Antibody substitutions against a GatB/YqeY domain-containing protein

The antibody Fv covered a mostly helical surface of a GatB/YqeY domain-containing protein from an unclassified Parcubacteria group organism. This surface brought both ends of the target chain together with a central helix, mixing leucines and isoleucines with lysines and acidic residues.

Target sequence: MSLKQKIQEDLNSALKARENLKRVVLSSLLSAIHNKEIEKRTIQKLQEAAELTDEEIIKVIQTEIKKRKQAIELYEKGNRPELAKKEKEEMDILLKYILI

Starting design: VH: EVQLQQSGPELVQPGASVKISCKTSGYSFEEYAMHWVKQSHGKSLEWIGGILPIIEIASYKQSFKDKATLTVDKSSSTAYMELNSLTSEDSAVYYCATQLFRYWGQGTLVTVSA VL: DILLTQSPAILSVSPGERVSFSCRASQSISKYLHWFQQRINGSPRLLIEYTSDLRSGIPSRFSGSGSGTDFTLTINSVESEDIADYYCQQILITPVTFGSGTKLEIK

Here is the predicted structure of the unmutated complex.
């Protein structure tokens, strides 16, 4: 089972369980993966869809985590702890796919 | 060939700290998570936490958040776990393991003497 | 935390027999269940990923099945080198958790 399939299954579960934050984060991640797949197909001039490998998906997730880590630092410097908390929650959702 | 070589056994006194190393080779160290696992004598395996070296972010099981600290040295492809304020309950074998627990170190025995 | 219950604690069989190890999860973990072997004085060794996916280099006499909450590891013809403790692990959600283990003995 691929990492992409695991993420898709977790999104479906979050929809059923009405876990709104998890749903939004995973949906956004799948969109980022899809955009990278489109980019890969174009660069490699493939006639059919080019799926990302698990290693490539890990790099997408790392990028999304870095964005949230940077946002947390900015919100803490700006004394906006409520916004930093939201970014931490989103980052924790993403970390589960890297740390497993 | 993936290899994880841990530092040797430790005999320490209560209240001390210990730092265990896990030197790796044969894969891209910074791109994959490293996990740490505790095995007390006659007991099952317990996940302590994991660290992603490329961004140096660690996550811990709640019971270990005040006990363990995970770090890395990317230049030497080495992961570290420090255990503080040791008690007899910390006596165990400690393992490092790669992402998905696919490859394991040989284990490090920590013995906390009275 | 997801509790994994392994039974029995000890299995004692003769060489060449078929043996099955049971692992039960406290809630559904879909197919996110792995199996490990640990020989005396050894490190855990990953045998099976995602319920049934045999790792490269693991003998074909090992197989896994199940889903949801009930999972089985099977050795279809036990060999003396299979003497070990066997653990299940769930990877659906952190904290990652392991079963209590089943010890395999050869009569």
């Amino acid at each position: 089972m691929s990492l992409k399939q695991k993420i898709q299954e977790d999104l479906n579960s979050a929809l059923k369980a009405r876990e709104n934050l998890k749903r939004v984060v995973l949906s956004s991640l799948l969109s980022a993966i899809h955009n990278k797949e489109i980019e890969k197909r174009t660069i490699q001039k493939l006639q059919e869809a080019a799926e990302l490998t698990d290693e490539e998906i890990i790099k997408v997730i790392q990028t999304e985590i870095k964005k949230r880590k940077q946002a947390i630092e900015l919100y803490e410097k700006g004394n906006r702890p409520e916004l930093a908390k939201k970014e931490k929650e989103e980052m924790d959702i993403l970390l589960k796919y890297i740390l497993i | 060939e993936v290899q994880l070589q841990q530092s040797g056994p430790e005999l320490v006194q209560p209240g001390a700290s210990v730092k265990i190393s896990c030197k790796t080779s044969g894969y891209s160290f910074e791109e994959y998570a490293m996990h740490w696992v505790k095995q007390s004598h006659g007991k099952s395996l317990e996940w302590i936490g994991g660290i992603l070296p490329i961004i140096e972010i660690a996550s811990y099981k709640q019971s270990f958040k005040d006990k363990a600290t995970l770090t890395v040295d990317k230049s030497s492809s080495t992961a570290y776990m420090e255990l503080n304020s040791l008690t007899s309950e910390d006596s165990a074998v400690y393992y490092c393991a790669t992402q998905l627990f696919r490859y394991w170190g040989q284990g490090t025995l920590v013995t906390v003497s009275a | 935390d997801i509790l994994l219950t392994q039974s029995p604690a000890i299995l004692s069989v003769s060489p060449g027999e078929r043996v099955s190890f049971s692992c039960r999860a406290s809630q559904s973990i879909s197919k996110y269940l792995h199996w490990f072997q640990q020989r005396i004085n050894g490190s855990p060794r990953l045998l099976i990923e995602y319920t049934s996916d045999l790792r490269s280099g693991i003998p074909s006499r090992f197989s896994g099945s199940g889903s949801g909450t009930d999972f089985t590891l099977t050795i279809n013809s036990v060999e003396s080198e299979d003497i070990a403790d066997y653990y299940c692990q769930q990877i659906l959600i952190t904290p990652v958790t392991f079963g209590s283990g089943t010890k395999l003995e050869i009569k």

All structures and outcomes here were predicted by computer, and none was tested in an experiment. Numbering runs sequentially along each chain rather than by an antibody scheme. Each candidate was made from the current lead, initially the starting design, and compared with it.

The first candidate carried heavy-chain S59Y, in CDR-H2, where serine had grazed target Leu99. The takeaway was that predicted binding held about steady, and the substitution was dropped. Tyrosine packed against target Leu99, but extra cover for an already contacted leucine apparently added little.

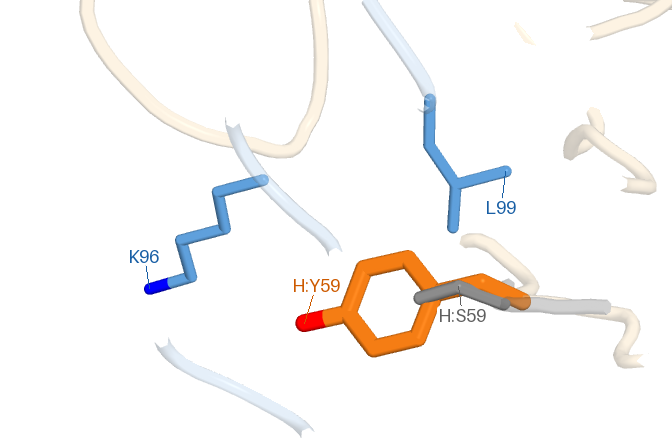
Heavy-chain S59Y beside target Lys96 and Leu99, with the old side chain gray, the new one orange and target residues blue. Throughout, dashed lines are the polar contacts of just the one model drawn; the text goes by what most predictions agree on, which may be fewer bonds.

Heavy-chain I51M and L52S came with light-chain T94W. Heavy-chain Leu52 had rested against target Gln62 and Ile98, while the isoleucine had only brushed target Leu99, and the threonine target Lys96 and Ile100. What the set did was reduce predicted binding, and it was discarded. No reliable pose emerged. Losing the leucine's nonpolar bulk or crowding in a tryptophan could have been responsible.

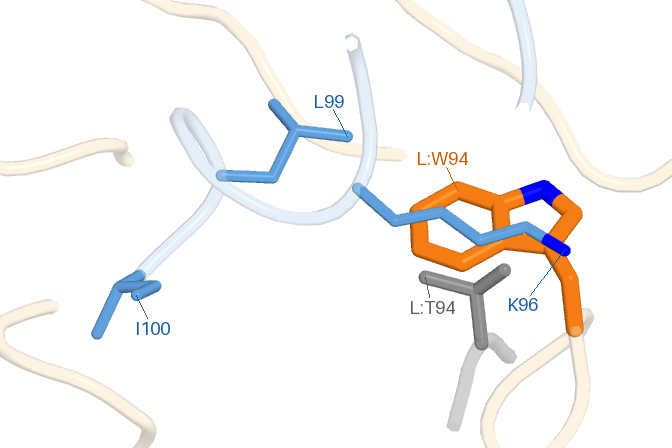
Light-chain T94W with target Lys96, Leu99 and Ile100.

Heavy-chain E31D and I55V shortened side chains in CDR-H1 and CDR-H2. Glutamate had formed a salt bridge with target Lys59 and a backbone hydrogen bond to target Gln62. Isoleucine had lain against target Ile65 and Lys66, its backbone bonded to target Lys69. According to the prediction, this candidate bound better than the current lead, and both substitutions were kept. Aspartate retained the backbone bond and paired with target Lys66, while valine contacted target Ile65 and Lys69. Shorter side chains of the same chemistry may have fitted this helix better, though neither was tried alone.

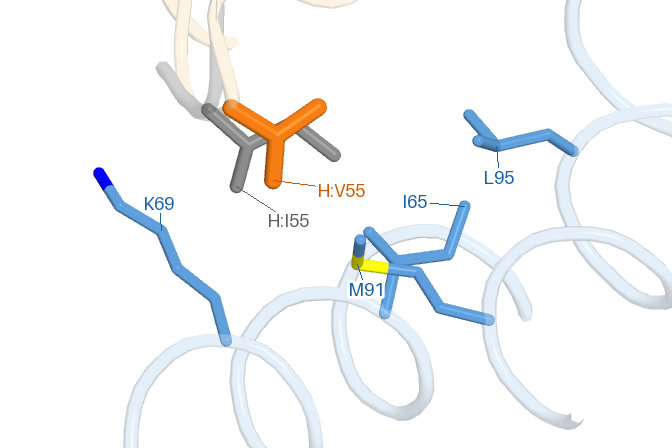
Heavy-chain I55V with target Ile65, Lys69, Met91 and Leu95, the old binder laid onto the new pose.

The next candidate combined heavy-chain D31F, L52R and Q99Y. Aspartate had bonded to target Gln62 and Lys66, leucine had nestled against target Ile65, Leu95 and Ile98, and glutamine had skimmed target Ile58, Gln62, Ile98 and Ile100. Set against the current lead, it was a far weaker predicted binder and was rejected. It could not be placed with confidence. Removing a salt bridge and pushing a charge into a hydrophobic patch were plausible causes.

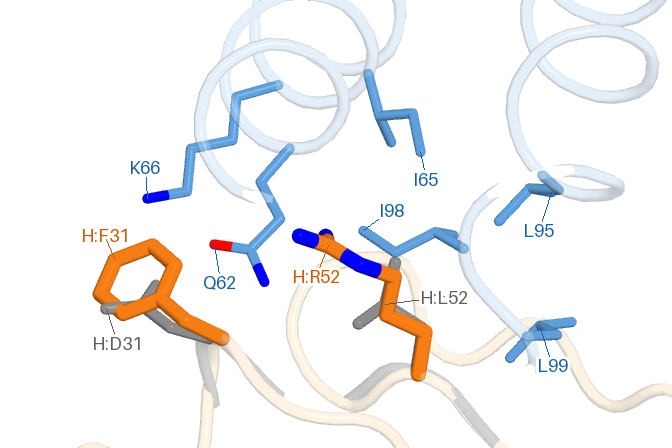
Heavy-chain L52R and D31F laid onto the earlier design's pose, with target Gln62, Ile65, Lys66, Leu95, Ile98 and Leu99.

Heavy-chain G50E and I51T, both at the fringe of target Leu99, were joined by light-chain Y50F, whose tyrosine had just reached target Asp54. The upshot was that modelled binding deteriorated sharply, so the lead stood. There was no dependable pose to inspect, but glutamate may have been too large and too charged for a glycine site beside a leucine.

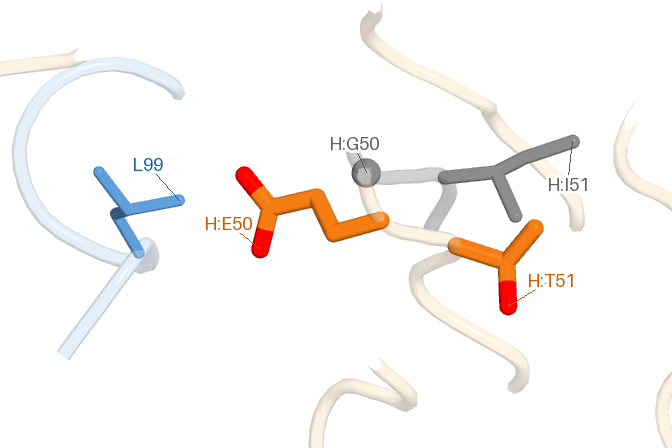
Heavy-chain G50E and I51T with target Leu99.

Another candidate carried heavy-chain D31Y and Y32N with light-chain Y32V. The aspartate had bonded to target Gln62 and Lys66, and the heavy-chain tyrosine had grazed target Lys59 and Gln62. The light-chain tyrosine had leaned on target Met1 and hydrogen-bonded to the backbone of target Met1, Ser2 and Leu3. What these substitutions did was greatly reduce predicted binding, and none was kept. The pose was uncertain, though giving up polar contacts in both chains at once may have been costly.

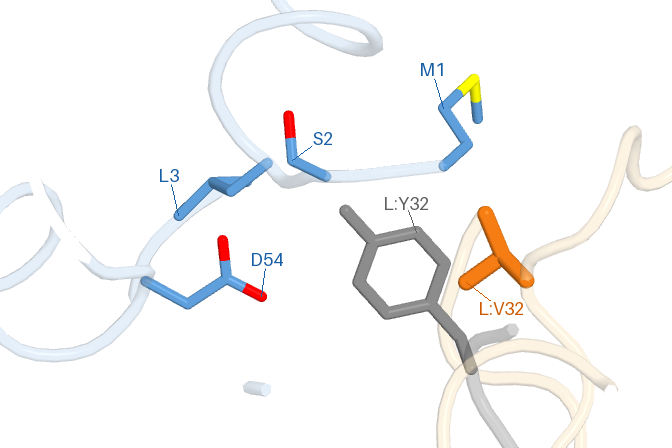
Light-chain Y32V with target Met1, Ser2, Leu3 and Asp54.

Heavy-chain L100F changed a CDR-H3 leucine that had touched the target's C-terminal Ile100 and shared a backbone hydrogen bond with it. According to the prediction, the variant bound better, and it became the current lead. Phenylalanine kept those contacts and also reached target Asp54 and Ile58. Heavy-chain Gln99 gained hydrogen bonds to the backbone of target Ile98 and Ile100, and heavy-chain Leu52 met target Leu99. The ring probably filled space between the central helix and the C-terminus, steadying the loop.

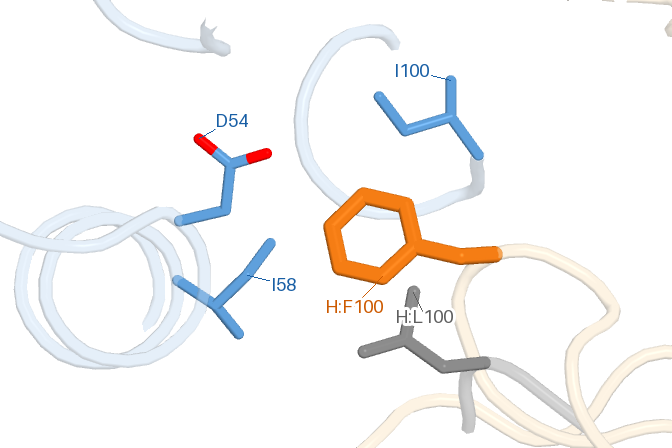
Heavy-chain L100F with target Asp54, Ile58 and Ile100.

Heavy-chain V55T put a hydroxyl where valine had lain along target Lys66 and Lys69, its backbone bonded to the latter. Set against the current lead, this was a roughly equivalent predicted binder, and valine stayed. Threonine made the same contacts, suggesting that a small branched shape mattered more here than polarity.

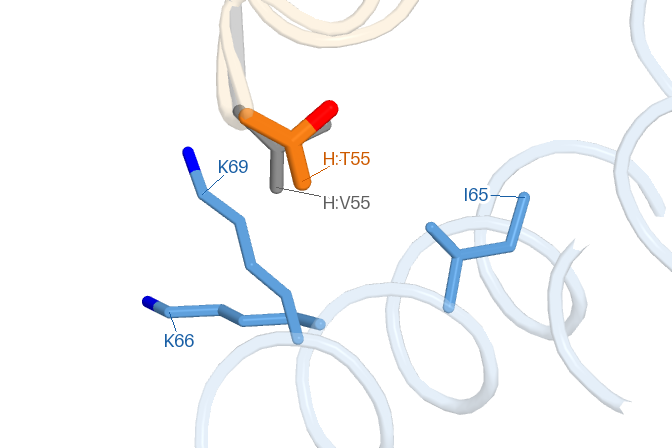
Heavy-chain V55T with target Ile65, Lys66 and Lys69.

Light-chain Y32F removed the hydroxyl from a CDR-L1 tyrosine that had contacted target Met1 and Lys6 and hydrogen-bonded to that lysine's backbone. The takeaway was that computed binding hardly moved, and tyrosine was retained. Phenylalanine lost the bond but kept the packing, with small shifts elsewhere, so the ring seemed to supply most of this position's value.

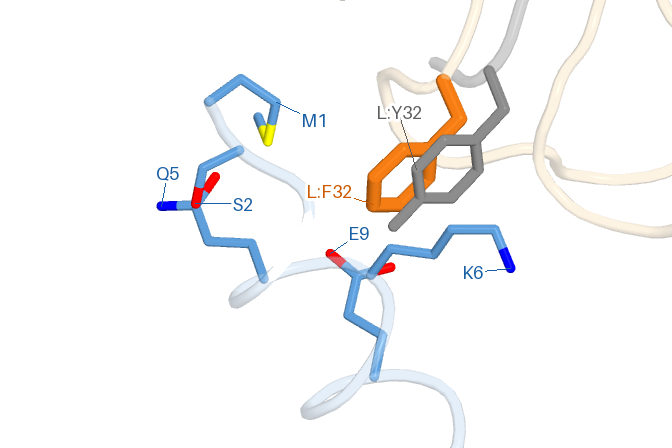
Light-chain Y32F with target Met1, Ser2, Gln5, Lys6 and Glu9.

Light-chain I91L altered a CDR-L3 residue lying against target Ile100. What it did, basically, was leave predicted binding as it was, and it was not adopted. Leucine touched the same residue, which apparently accepted either branching pattern.

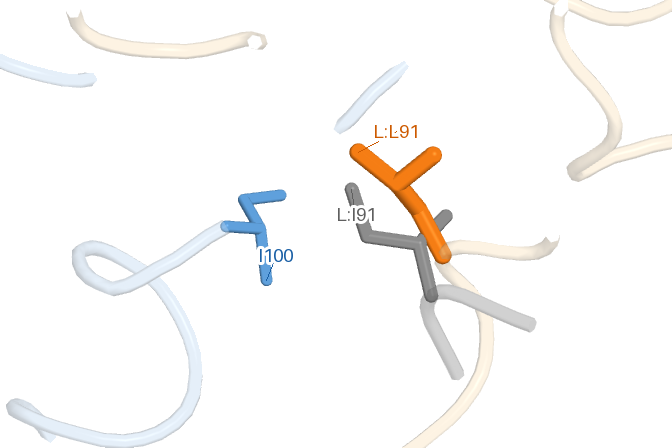
Light-chain I91L with target Ile100.

Heavy-chain Q99N was combined with light-chain Y50A and L92E. Glutamine had hydrogen-bonded to the backbone of target Ile98 and Ile100, tyrosine had covered target Met1, and the leucine's backbone had bonded to target Lys6. According to the prediction, the candidate bound worse than the current lead, and it was set aside. Asparagine and alanine made no lasting contact, glutamate only brushed target Ile100, and heavy-chain His35 lost contacts with target Leu99 and Ile100. The shortened side chains probably fell out of reach, although the new charge could also have contributed.

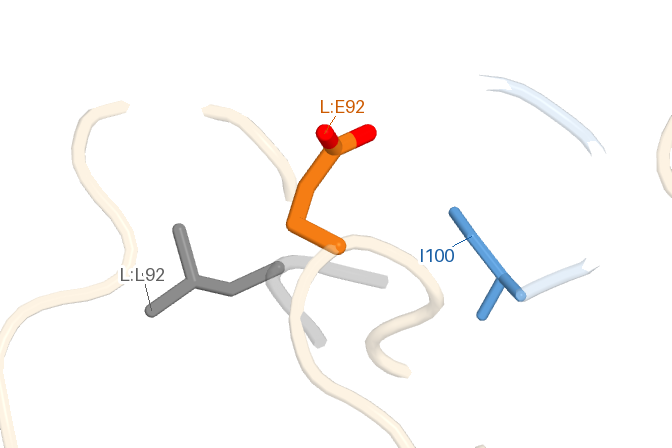
Light-chain L92E with target Ile100, the old binder laid onto the new pose.

Light-chain L92Y replaced that same leucine, whose backbone had bonded to target Lys6. Set against the current lead, the variant was a far stronger predicted binder and took its place. Tyrosine simply kept the backbone bond, so its own contacts did not explain the gain. Nearby, light-chain Tyr32 met target Glu9, light-chain Tyr50 met target Ser2, and light-chain Thr94 bonded to the backbone of target Lys96. The ring may have helped seat the light-chain loops.

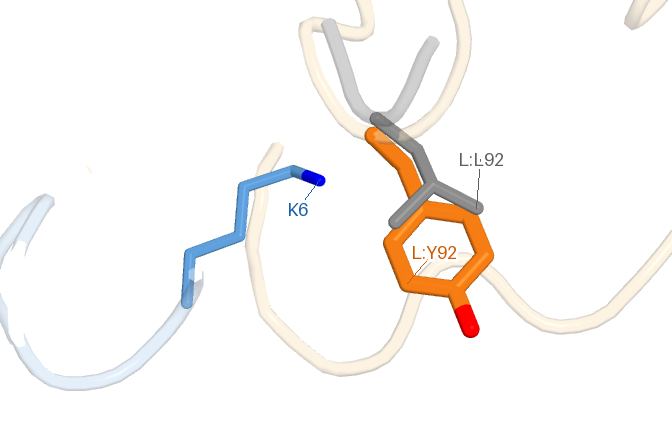
Light-chain L92Y with target Lys6.

Heavy-chain G50A and F100R came together. Glycine had skimmed target Leu99, while phenylalanine had fitted against target Asp54, Glu55, Ile58 and Ile100, sharing a backbone bond with the last. The upshot was a steep fall in predicted binding, and both were dropped. Alanine still skimmed target Leu99. Arginine formed a salt bridge with target Asp54 but lost the ring's other partners. An ion pair probably could not repay the lost packing, though the alanine was not ruled out as a cause.

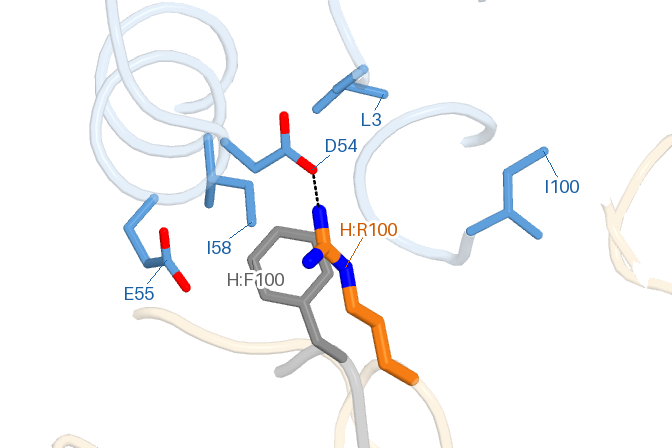
Heavy-chain F100R with target Leu3, Asp54, Glu55, Ile58 and Ile100.

Heavy-chain I51Y enlarged a residue in marginal contact with target Leu99. Its effect was to leave modelled binding about where it was, and isoleucine stayed. Tyrosine found no steady partner, suggesting that this position contributed little directly, even though neighbouring contacts shifted.

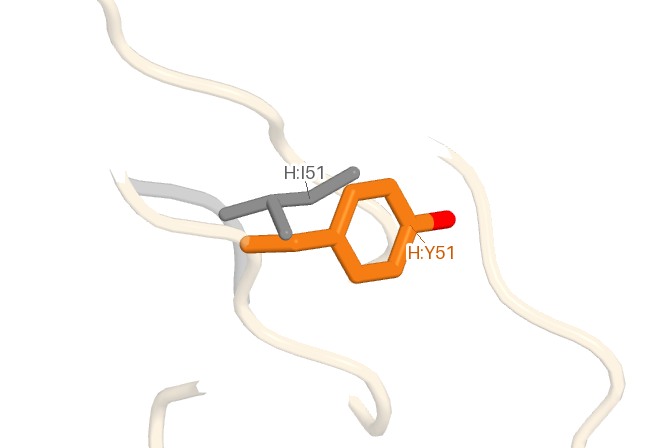
Heavy-chain I51Y, with no target residue close enough to be drawn.

Light-chain D53N neutralised a CDR-L2 aspartate that had lightly touched target Met1. According to the prediction, it bound much like the current lead, which was retained. Asparagine made no persistent contact, and the charge at this edge seemed dispensable.

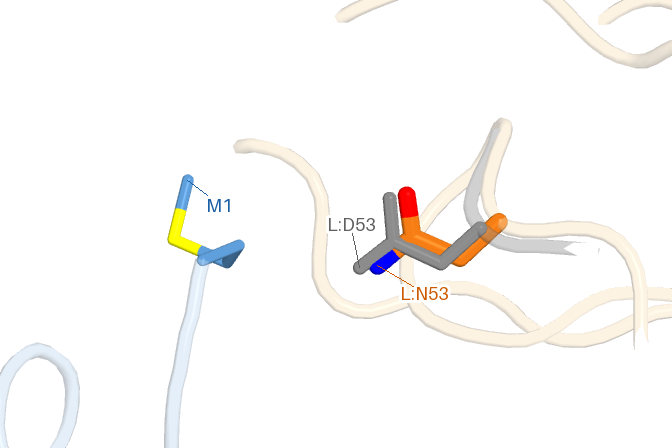
Light-chain D53N with target Met1.

Light-chain V96T introduced a polar group where valine had pressed against target Ile100. Set against the current lead, it was a comparable predicted binder and was not carried forward. Threonine lost that contact, which was perhaps tolerable because other binder residues also surrounded target Ile100.

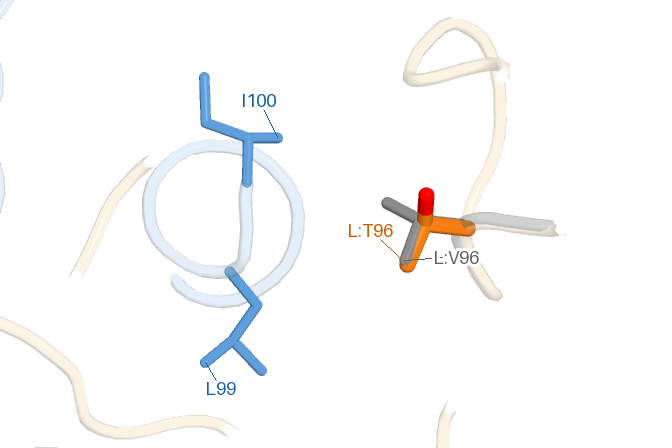
Light-chain V96T with target Leu99 and Ile100.

Heavy-chain Y32F came with light-chain I91A and T94L. Tyrosine had rested on target Glu55, isoleucine had touched target Ile100, and threonine had bonded to the backbone of target Lys96. The takeaway was that predicted binding improved, and all three were kept. Phenylalanine contacted target Glu55 and Ile58, alanine still reached target Ile100, and leucine spread across target Lys96, Leu99 and Ile100. Heavy-chain Phe100 also reached target Leu3, while heavy-chain His35 and Gln99 lost hydrogen bonds to target Ile100. Broader nonpolar packing may have outweighed the lost bonds, but no single substitution could be credited.

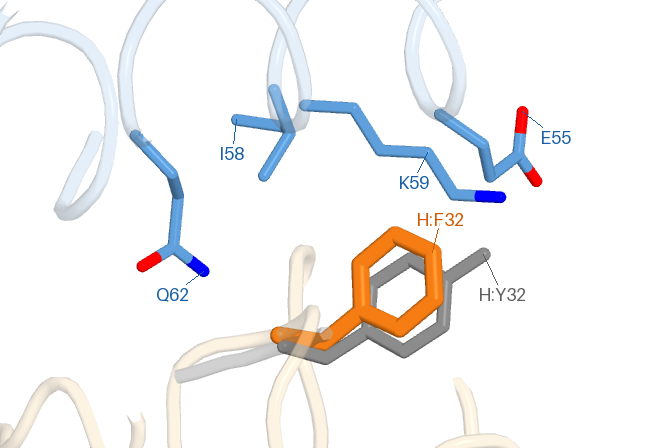
Heavy-chain Y32F with target Glu55, Ile58, Lys59 and Gln62.

The best design overall carried heavy-chain E31D, Y32F, I55V and L100F with light-chain I91A, L92Y and T94L. It was predicted to bind far better than the starting design, through a confidently modelled interface.

Final design: VH: EVQLQQSGPELVQPGASVKISCKTSGYSFEDFAMHWVKQSHGKSLEWIGGILPIVEIASYKQSFKDKATLTVDKSSSTAYMELNSLTSEDSAVYYCATQFFRYWGQGTLVTVSA VL: DILLTQSPAILSVSPGERVSFSCRASQSISKYLHWFQQRINGSPRLLIEYTSDLRSGIPSRFSGSGSGTDFTLTINSVESEDIADYYCQQAYILPVTFGSGTKLEIK

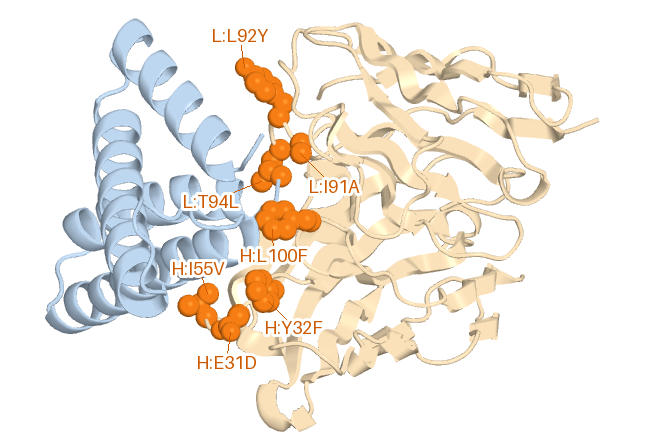
The whole final complex, with the target pale blue, the binder pale orange and side chains that differ from the start as orange spheres.

The predictions favored nonpolar cover for the target's C-terminal Ile98, Leu99 and Ile100, supplied by heavy-chain Leu52 and light-chain Ala91, Leu94 and Val96. Heavy-chain His35 added packing there, and heavy-chain Gln99 was long enough to bond to the target backbone. Around target Ile58, they favored aromatic rings at heavy-chain 100 and, less certainly, heavy-chain 32. The lysines of the central helix suited an aspartate at heavy-chain 31 and a small branched residue at heavy-chain 55. At the target's N-terminal end, tyrosine at light-chain 92 brought the largest predicted gain, alongside rings at light-chain 32 and 50.

The changes to avoid were seen only in combinations, so each remained a suspect rather than a proven cause. The predictions disfavored candidates that put charges at heavy-chain 50, 52 or 100 or light-chain 92, swapped the acid at heavy-chain 31 for a ring, replaced heavy-chain Leu52 or Gln99, placed tryptophan at light-chain 94, or stripped the light-chain rings facing the target's N-terminus.